# Shaping a nanobody against a Nocardia SnoaL-like protein

The target was a SnoaL-like domain-containing protein from Nocardia, and the sequence used here may be just one domain of it. The binding site lay mostly on helices, with a stretch of loop completing it.

Target sequence: MGTTPIEPRALTEREIGVVTRLLSAGAAGSADYLAQIPSARIIATWGAGSPSVDVVVSAASATASGVTDGIFASGGVTDRAGAPIGEVMLWVEHGRLSAIEYAWYTDARPTSLPDPAQIEV

The binder was a nanobody (VHH) of 126 residues, which started as: QVQLVESGGGLVQAGGSLRLSCAASGNLAEVVIVGWYRQTPGSQRELVATIVYINGREAGNTNYVDSVKGRFTISGDNAKNTVYLQMSSLKPEDTAVYYCNLYQIDIDTVSVGDYWGQGTQVTVSS

Computed backbone of the complex, before any changes:
């Protein structure tokens, strides 16, 4: 699935909540990624209408050190009954936030990221 | 709500030093990201340095834009709810209005506060 470029925008409150929830587990580097949130921009979706997005950070050279590219943090998503319905992942590249991914187990692709309270970390 | 007061700007010769202060008052959330930004006329504000607090304690690394690394230092004083930018080896290109930004995230309610100071002029003469 290709990406769909969009007019660069700040993260929404829902996007911030998901990122912050995933970073709350306190893994090494988490505070550095939190510092990137105010300057982060969404530049593409993973297909039209997708809640999964590409992120760029405009902070000059301010990067999290000592971390490997890839999925930095993840959490399972449950519905009200506690059934698993998906997983959210926070991607990093070269010490910078690079994507928010929502993988779903439901029949239809969700149109928004889950409520942060639904994310198990 | 949070209020920010910047101070410490002024006129200084190239090679000189200044210390900017950003004093915060009000209720702070669990995650607080303090940044110093600067802006010249006709340009957008540029991030200069950041420091992160989680539950009132400094966390992670301080971060800087390349052009100020080794010359500027961001630090905080928890007793005074104040963040500083120590500026050394100043250059004419550092001339700008410097702004303190406090960005905070309440983890429980997922609410965001984004607060800016009034700005303080720094002028570096050759």
């Amino acid at each position: 699935m290709g990406t769909t470029p969009i007019e660069p925008r700040a993260l929404t409150e829902r996007e911030i909540g998901v990122v912050t929830r995933l970073l709350s587990a306190g893994a090494a580097g988490s505070a550095d990624y939190l510092a990137q949130i105010p300057s982060a921009r969404i530049i593409a979706t993973w297909g039209a209408g997708s809640p999964s997005v590409d992120v760029v950070v405009s902070a000059a050279s301010a990067t999290a050190s000592g971390v490997t590219d890839g999925i930095f943090a993840s959490g399972g998503v449950t519905d009200r009954a506690g059934a698993p319905i998906g997983e959210v992942m926070l991607w990093v590249e070269h010490g910078r936030l690079s994507a928010i991914e929502y993988a779903w187990y439901t029949d239809a692709r969700p149109t928004s990221l889950p409520d942060p309270a639904q994310i198990e970390v | 709500q949070v209020q920010l007061v910047e101070s410490g700007g002024g006129l200084v010769q190239a090679g000189g030093s200044l210390r900017l202060s950003c004093a915060a008052s009000g209720n702070l959330a669990e995650v607080v990201i303090v940044g110093w930004y600067r802006q010249t006329p006709g340009s957008q504000r540029e991030l200069v340095a950041t420091i992160v607090y989680i539950n009132g304690r400094e966390a992670g690394n301080t971060n800087y834009v390349d052009s100020v690394k080794g010359r500027f230092t961001i630090s905080g004083d928890n007793a005074k709810n104040t963040v500083y930018l120590q500026m050394s080896s100043l250059k004419p290109e550092d001339t700008a209005v410097y702004y303190c930004n406090l960005y905070q995230i309440d983890i429980d309610t997922v609410s965001v506060g984004d607060y800016w100071g009034q700005g303080t002029q720094v002028t570096v003469s050759s």

Residues are numbered sequentially along each chain, not by an antibody scheme. All structures and outcomes here are computed predictions that have not been checked by experiment.

In the starting design, the binder's CDR1 and CDR2 loops covered target Ala31, Leu34, Ala35 and Pro38, while CDR3 reached target Ile16, Thr20, Ile37, Pro38 and Pro116. The binder's framework also took part: Asn61 hydrogen-bonded to target Asp32, and Asn63 and Val65 rested against target Ala62 and Ala60, respectively.

Each step made one replacement in the reference, meaning the best design up to that point.

## Step 1: V52T

The way I read the prediction, V52T was a non-event for binding. Val52, in the binder's CDR2, had nestled against target Ala31 and Ala35, whereas threonine, similar in shape but more polar, only grazed them. Elsewhere, binder Leu47 and Ile54 picked up contacts while binder Ile33 and Val65 shed some, so the changes may have cancelled out. Valine stayed.

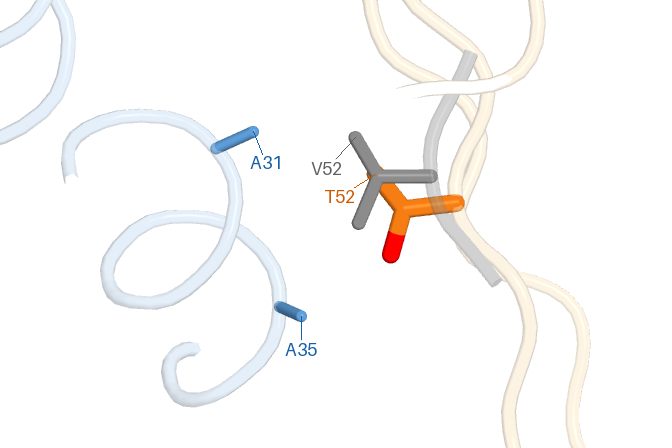
V52T beside target Ala31 and Ala35, with the old side chain in gray, the new one in orange and target residues in blue. These views use one predicted model apiece and draw its polar contacts as dashes; the text counts only contacts that most of the models share.

## Step 2: T50A

In the T50A variant, the predicted bond with the target was weaker than in the reference. Thr50 in CDR2 had only brushed target Ala35, and alanine made no lasting contact. A hydrogen bond from binder Asn61 to target Asp32 also disappeared, which suggests that threonine helped position its neighbours. It was retained.

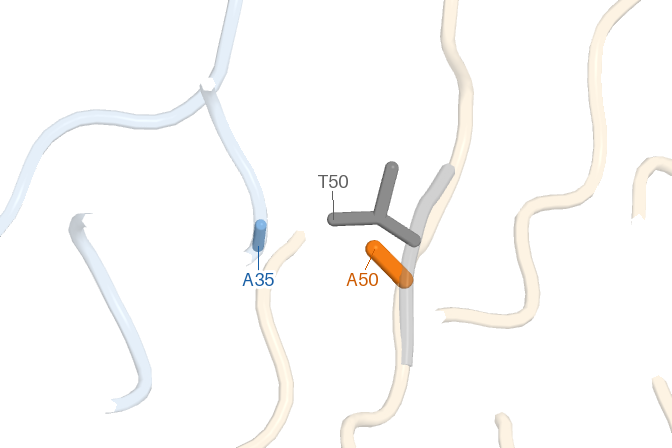
T50A shown with target Ala35.

## Step 3: I107R

With I107R introduced, the binder's predicted affinity fell sharply. Ile107 in CDR3 had leaned on target Thr20, but the arginine variant could not be placed reliably on the target. A long, charged side chain may have been a poor substitute for a compact hydrophobic one, especially near the target's positively charged Arg21. The replacement was dropped.

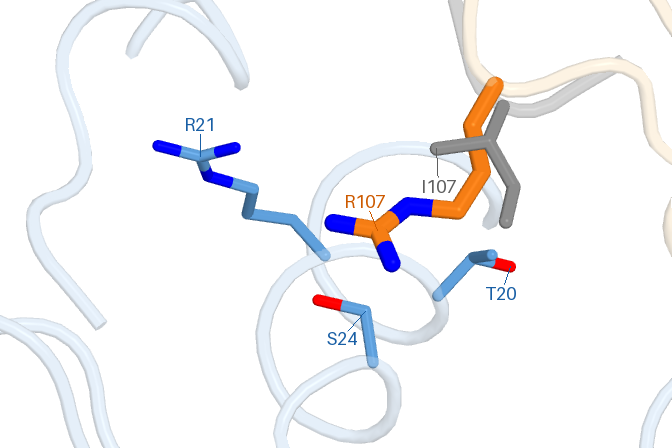
I107R laid onto the earlier design's pose, with target Thr20, Arg21 and Ser24.

## Step 4: Y103W

The Y103W variant was predicted to bind less avidly than the reference. Tyr103 in CDR3 had sat against target Ile37 and Pro38. Tryptophan kept both and added target Ile16, so the contacts alone did not explain the loss. Perhaps its double ring fitted this hydrophobic patch awkwardly. The reference was unchanged.

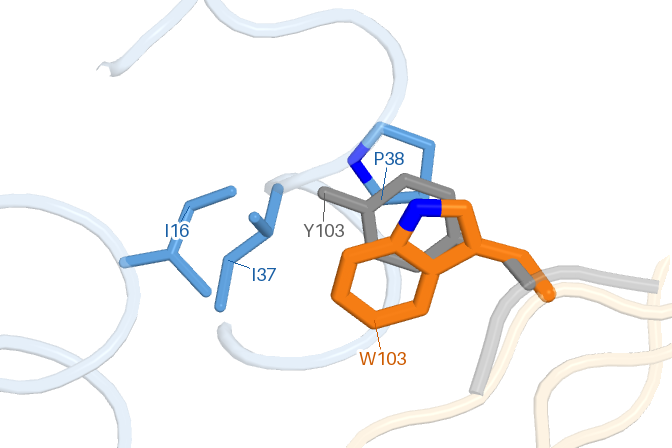
Y103W among target Ile16, Ile37 and Pro38.

## Step 5: V110Y

As I see it, V110Y was a gain for predicted binding. Val110 in CDR3 had rested only on target Pro116, while tyrosine also reached target Gly17 and Thr20. Glycine has no side chain and leaves a shallow spot on a helix, which a broad, flat ring could plausibly cover. This variant became the reference.

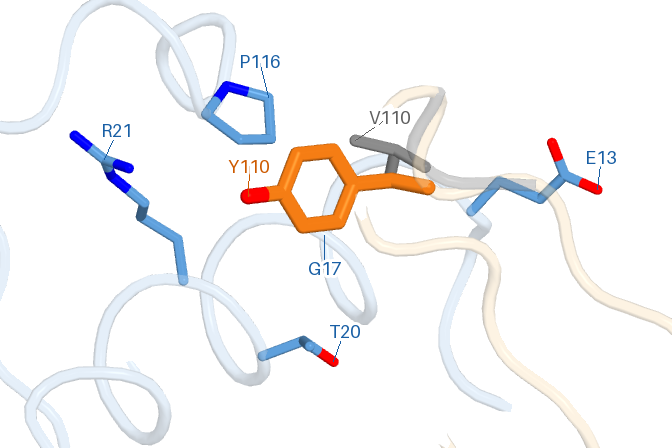
V110Y with target Glu13, Gly17, Thr20, Arg21 and Pro116.

## Step 6: I54L

In the I54L variant, the modelled bond with the target was about as strong as in the reference. Ile54 in CDR2 had skimmed target Leu34, and leucine made similarly faint contact with target Ala31 and Leu34. Exchanging one hydrophobic isomer for another probably mattered little at so loosely engaged a position. Isoleucine remained.

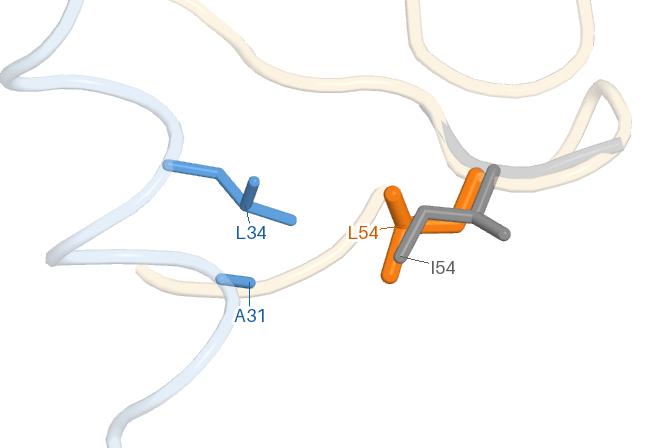
I54L near target Ala31 and Leu34.

## Step 7: Y110W

With Y110W introduced, the computed affinity held roughly steady. Tryptophan preserved tyrosine's contacts with target Gly17, Thr20 and Pro116 and extended to target Arg21. Either large aromatic side chain seemed able to span this surface, and the extra reach brought no clear benefit. The reference kept Tyr110.

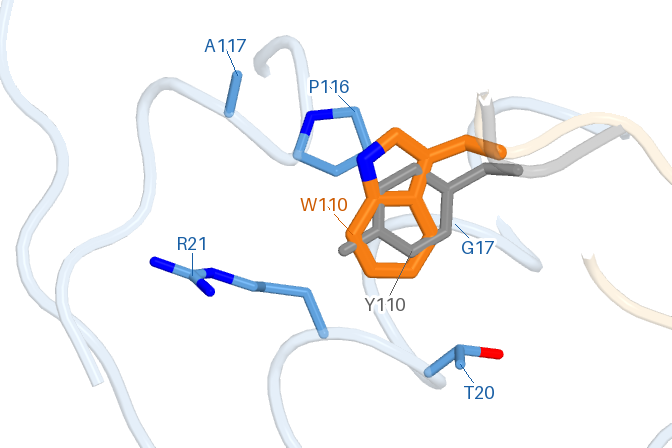
Y110W with target Gly17, Thr20, Arg21, Pro116 and Ala117.

## Step 8: Y110N

The Y110N variant was expected to bind far less avidly than the reference. Asparagine still met target Gly17 and Pro116 but lost target Thr20. Its small amide offered much less surface than a ring, and partly burying that polar group without a hydrogen-bond partner may have added to the cost. It was discarded.

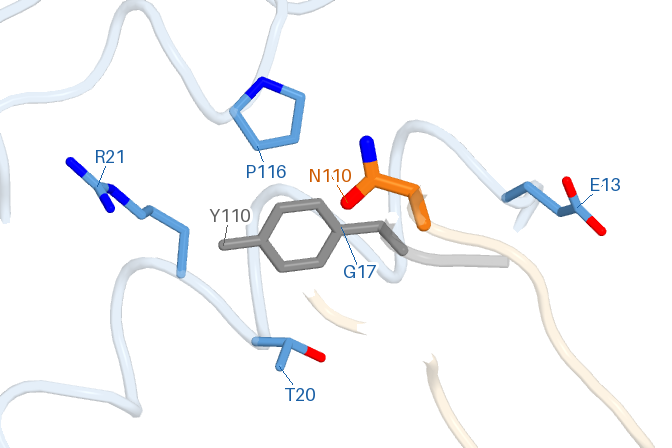
Y110N beside target Glu13, Gly17, Thr20, Arg21 and Pro116.

## Step 9: V31F

To my eye, V31F was a loss for predicted binding. Val31, in the binder's CDR1, had lain against target Leu34, and phenylalanine added target Thr20 and Ser24. Touching more of the target did not amount to a better fit, possibly because the rigid ring was too bulky to settle comfortably here. The replacement was not kept.

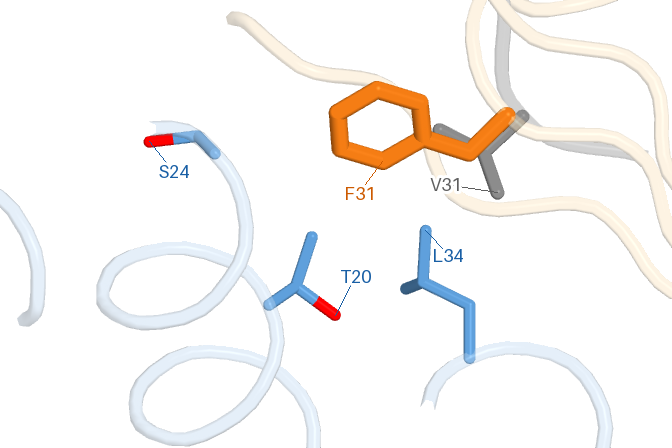
V31F with target Thr20, Ser24 and Leu34.

## Step 10: V31I

In the V31I variant, the predicted bond with the target was stronger than in the reference. Isoleucine contacted target Leu34 just as valine had, so no new partner accounted for the gain. It keeps valine's branched shape and adds one carbon, which may have filled the space more snugly without the bulk of phenylalanine. The new reference carried both Ile31 and Tyr110.

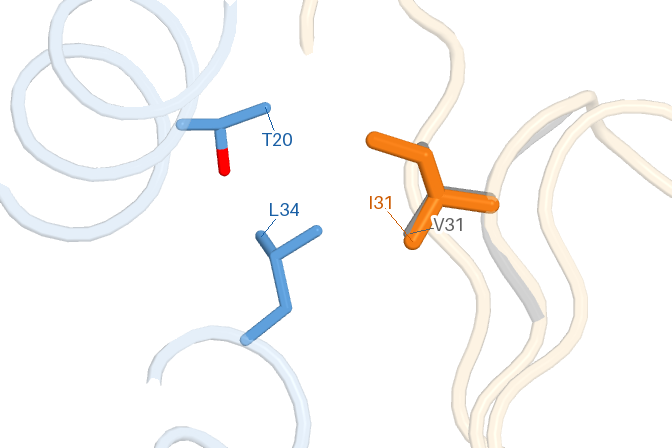
V31I beside target Thr20 and Leu34.

## Step 11: A59Y

With A59Y introduced, the modelled affinity fell. Ala59 in CDR2 had scarcely reached target Ala31, whereas tyrosine pressed against target Ala31 and Leu34. However, binder Ile31 and Ile33 both lost their hold on that leucine, and binder Asn61 lost its backbone hydrogen bond to target Asp32. The ring appeared to win its place by displacing more useful interactions, and alanine stayed.

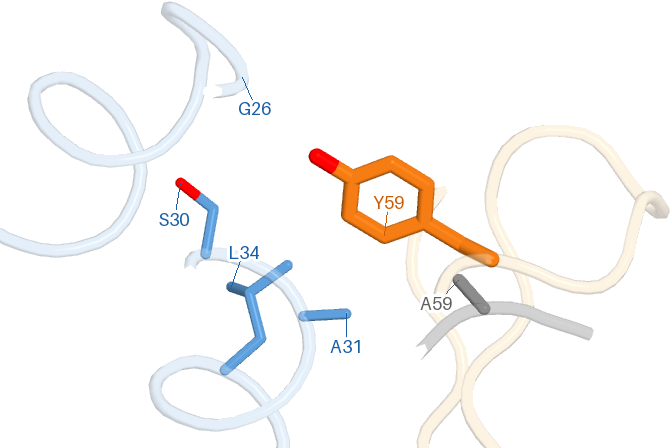
A59Y with target Gly26, Ser30, Ala31 and Leu34.

## Step 12: Y110V

The Y110V variant, which restored the starting residue, was predicted to bind less avidly than the reference. By now Tyr110 lay across target Gly17, Thr20, Arg21 and Pro116, while valine made only glancing contact with target Glu13, Gly17 and Pro116. The ring's reach apparently still mattered with Ile31 in the binder, and tyrosine was kept.

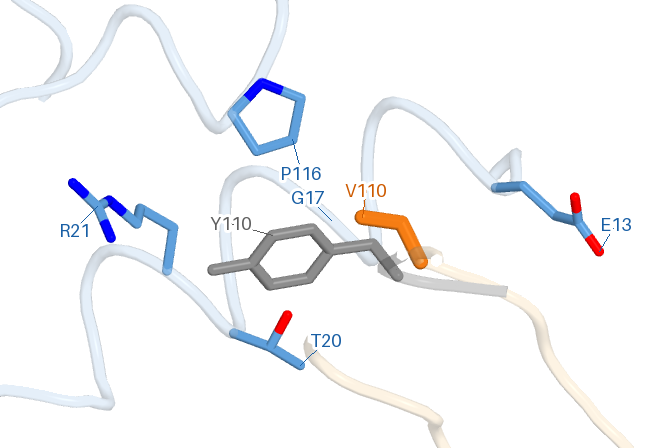
Y110V near target Glu13, Gly17, Thr20, Arg21 and Pro116.

## Step 13: I33L

The way I read it, I33L was a loss for computed binding. At this CDR1 position, both isomers touched target Leu34, Ala35 and Pro38, so the contacts offered no explanation. Isoleucine branches closer to the backbone than leucine, and that shape may have better suited the helical surface or the binder's own fold. Ile33 remained.

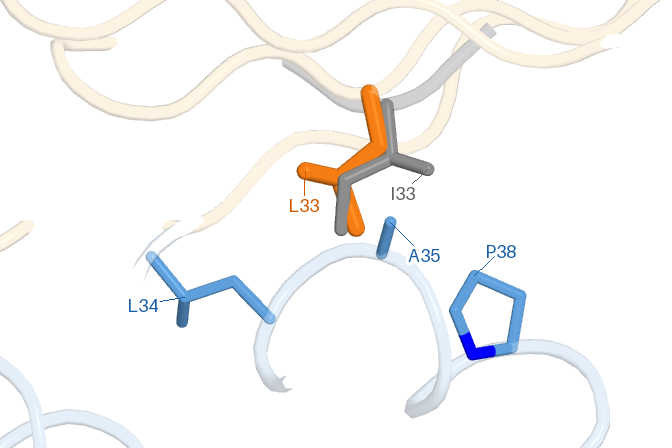
I33L against target Leu34, Ala35 and Pro38.

## Step 14: Y110H

In the Y110H variant, the modelled bond with the target was weaker than in the reference. Histidine held on to target Gly17 and Pro116 but gave up Thr20 and Arg21. New contacts from binder Ile31 to target Thr20 and from binder Ile54 to target Leu34 did not make up the difference. The smaller, more polar ring probably covered this patch too poorly, so tyrosine stayed.

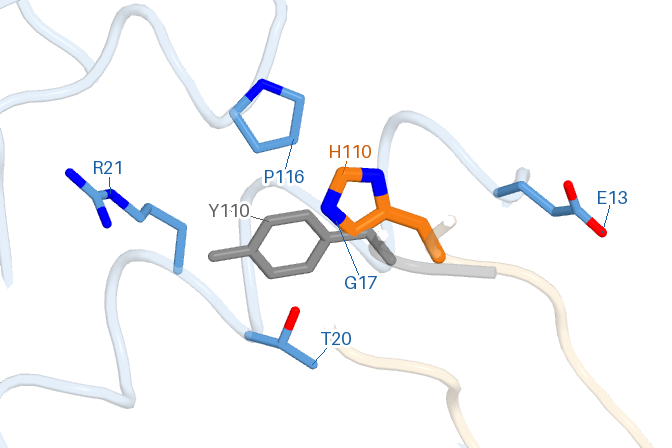
Y110H with target Glu13, Gly17, Thr20, Arg21 and Pro116.

## Step 15: N101I

With N101I introduced, the predicted affinity dropped. Neither asparagine nor isoleucine at this CDR3 position stayed in touch with the target, so direct contacts could not account for it. One possibility is that Asn101 supported the shape of the binder's loop. It was left in place.

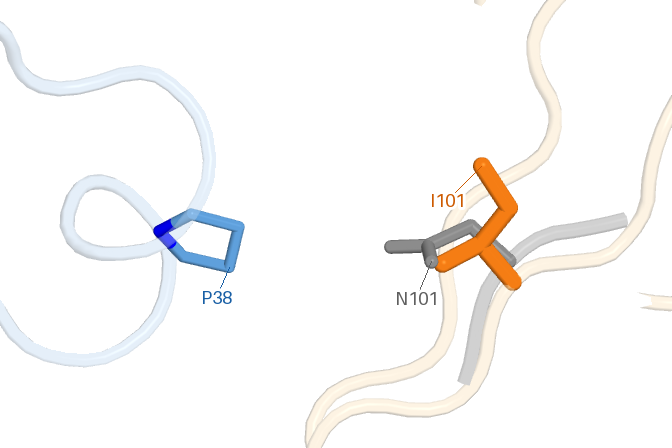
N101I shown with target Pro38.

## Step 16: Y103F

The Y103F variant was expected to bind more avidly than the reference. Phenylalanine kept tyrosine's contacts with target Ile37 and Pro38 and gained target Ile16. Tryptophan had also reached Ile16 yet fared worse, so that contact was not the whole story. More likely, removing the hydroxyl let a compact, nonpolar ring settle among these hydrophobic side chains. Phe103 joined Ile31 and Tyr110 in the reference.

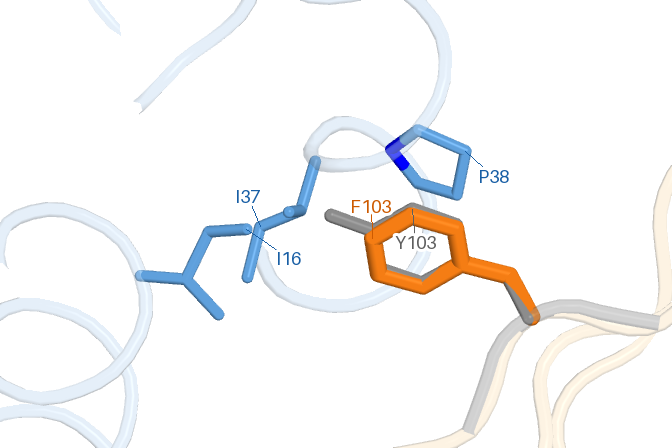
Y103F among target Ile16, Ile37 and Pro38.

## Step 17: Y110S

As I see it, Y110S was a loss for predicted binding. Where tyrosine had covered target Gly17, Thr20, Arg21 and Pro116, serine merely brushed target Glu13, Gly17 and Pro116. Like the other smaller residues tried here, it seemed too short to bridge from Pro116 to Thr20 on the target. The reference stood.

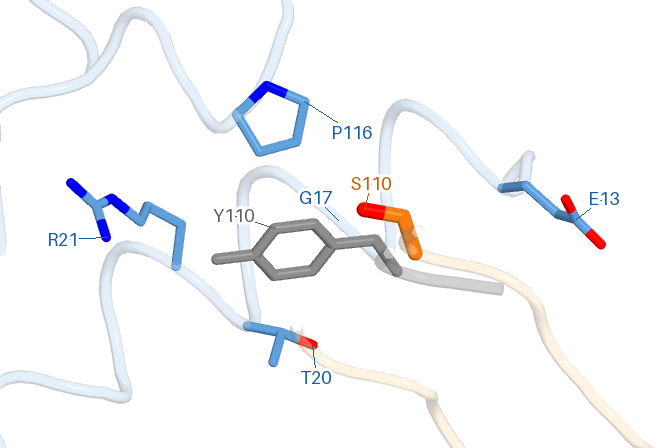
Y110S beside target Glu13, Gly17, Thr20, Arg21 and Pro116.

## Step 18: I105K

In the I105K variant, the predicted bond with the target was far weaker than in the reference. Ile105 in CDR3 had fitted against target Ile16 and Thr20, and with lysine no dependable binding arrangement emerged. Putting a charge into a largely nonpolar contact was the likely problem. Isoleucine was retained.

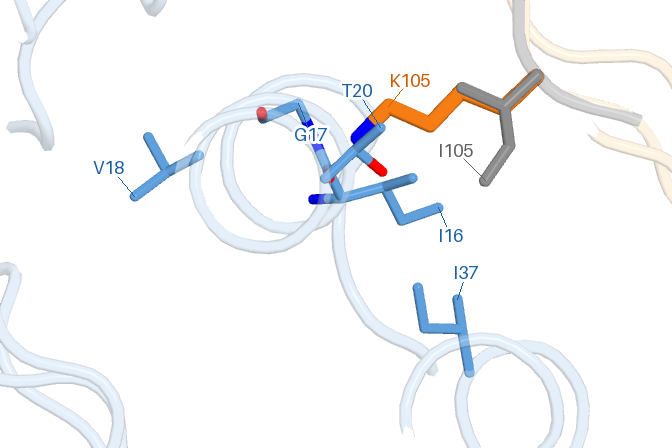
I105K laid onto the earlier design's pose, with target Ile16, Gly17, Val18, Thr20 and Ile37.

## The final design

The best design combined V31I, Y103F and V110Y. It was predicted to be a far better binder than the starting nanobody, and its interface was modelled with confidence.

Final sequence: QVQLVESGGGLVQAGGSLRLSCAASGNLAEIVIVGWYRQTPGSQRELVATIVYINGREAGNTNYVDSVKGRFTISGDNAKNTVYLQMSSLKPEDTAVYYCNLFQIDIDTYSVGDYWGQGTQVTVSS

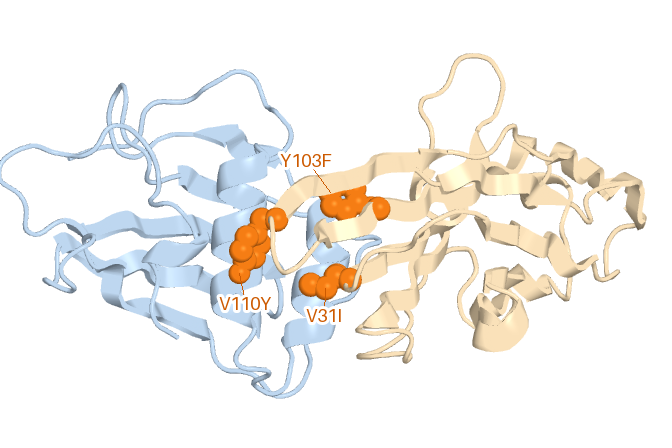
The whole final complex, with the target in pale blue, the binder in pale orange and the side chains changed by V31I, Y103F and V110Y as orange spheres.

## What this target wants from a binder

The predictions favored a mostly hydrophobic face with carefully sized side chains. In CDR3, position 110 called for a large aromatic residue, tyrosine or tryptophan, lying across target Gly17, Thr20, Arg21 and Pro116. Position 103 did better with phenylalanine than with either of those against target Ile16, Ile37 and Pro38. Isoleucine was preferred to the charged residues tried at 105 and 107. Binder Val112, never varied, touched target Ile16 and made a backbone hydrogen bond to target Glu13 in the final design.

In CDR1, the predictions favored isoleucine at both 31 and 33, together covering target Leu34, Ala35 and Pro38. They also favored preserving the hydrogen bonds from binder Asn61 to target Asp32, since both variants that disturbed them fared worse. Binder positions 52 and 54 tolerated the similarly sized replacements tried, while the framework residues on the target's loop, Leu47, Asn63 and Val65, went untested.

The changes to avoid in the binder, on these predictions, were positive charge at 105 or 107, smaller residues at 110 (asparagine above all), and bulky rings at 31 or 59. Thr50 and Asn101 also did better than their replacements, despite having little or no direct contact with the target.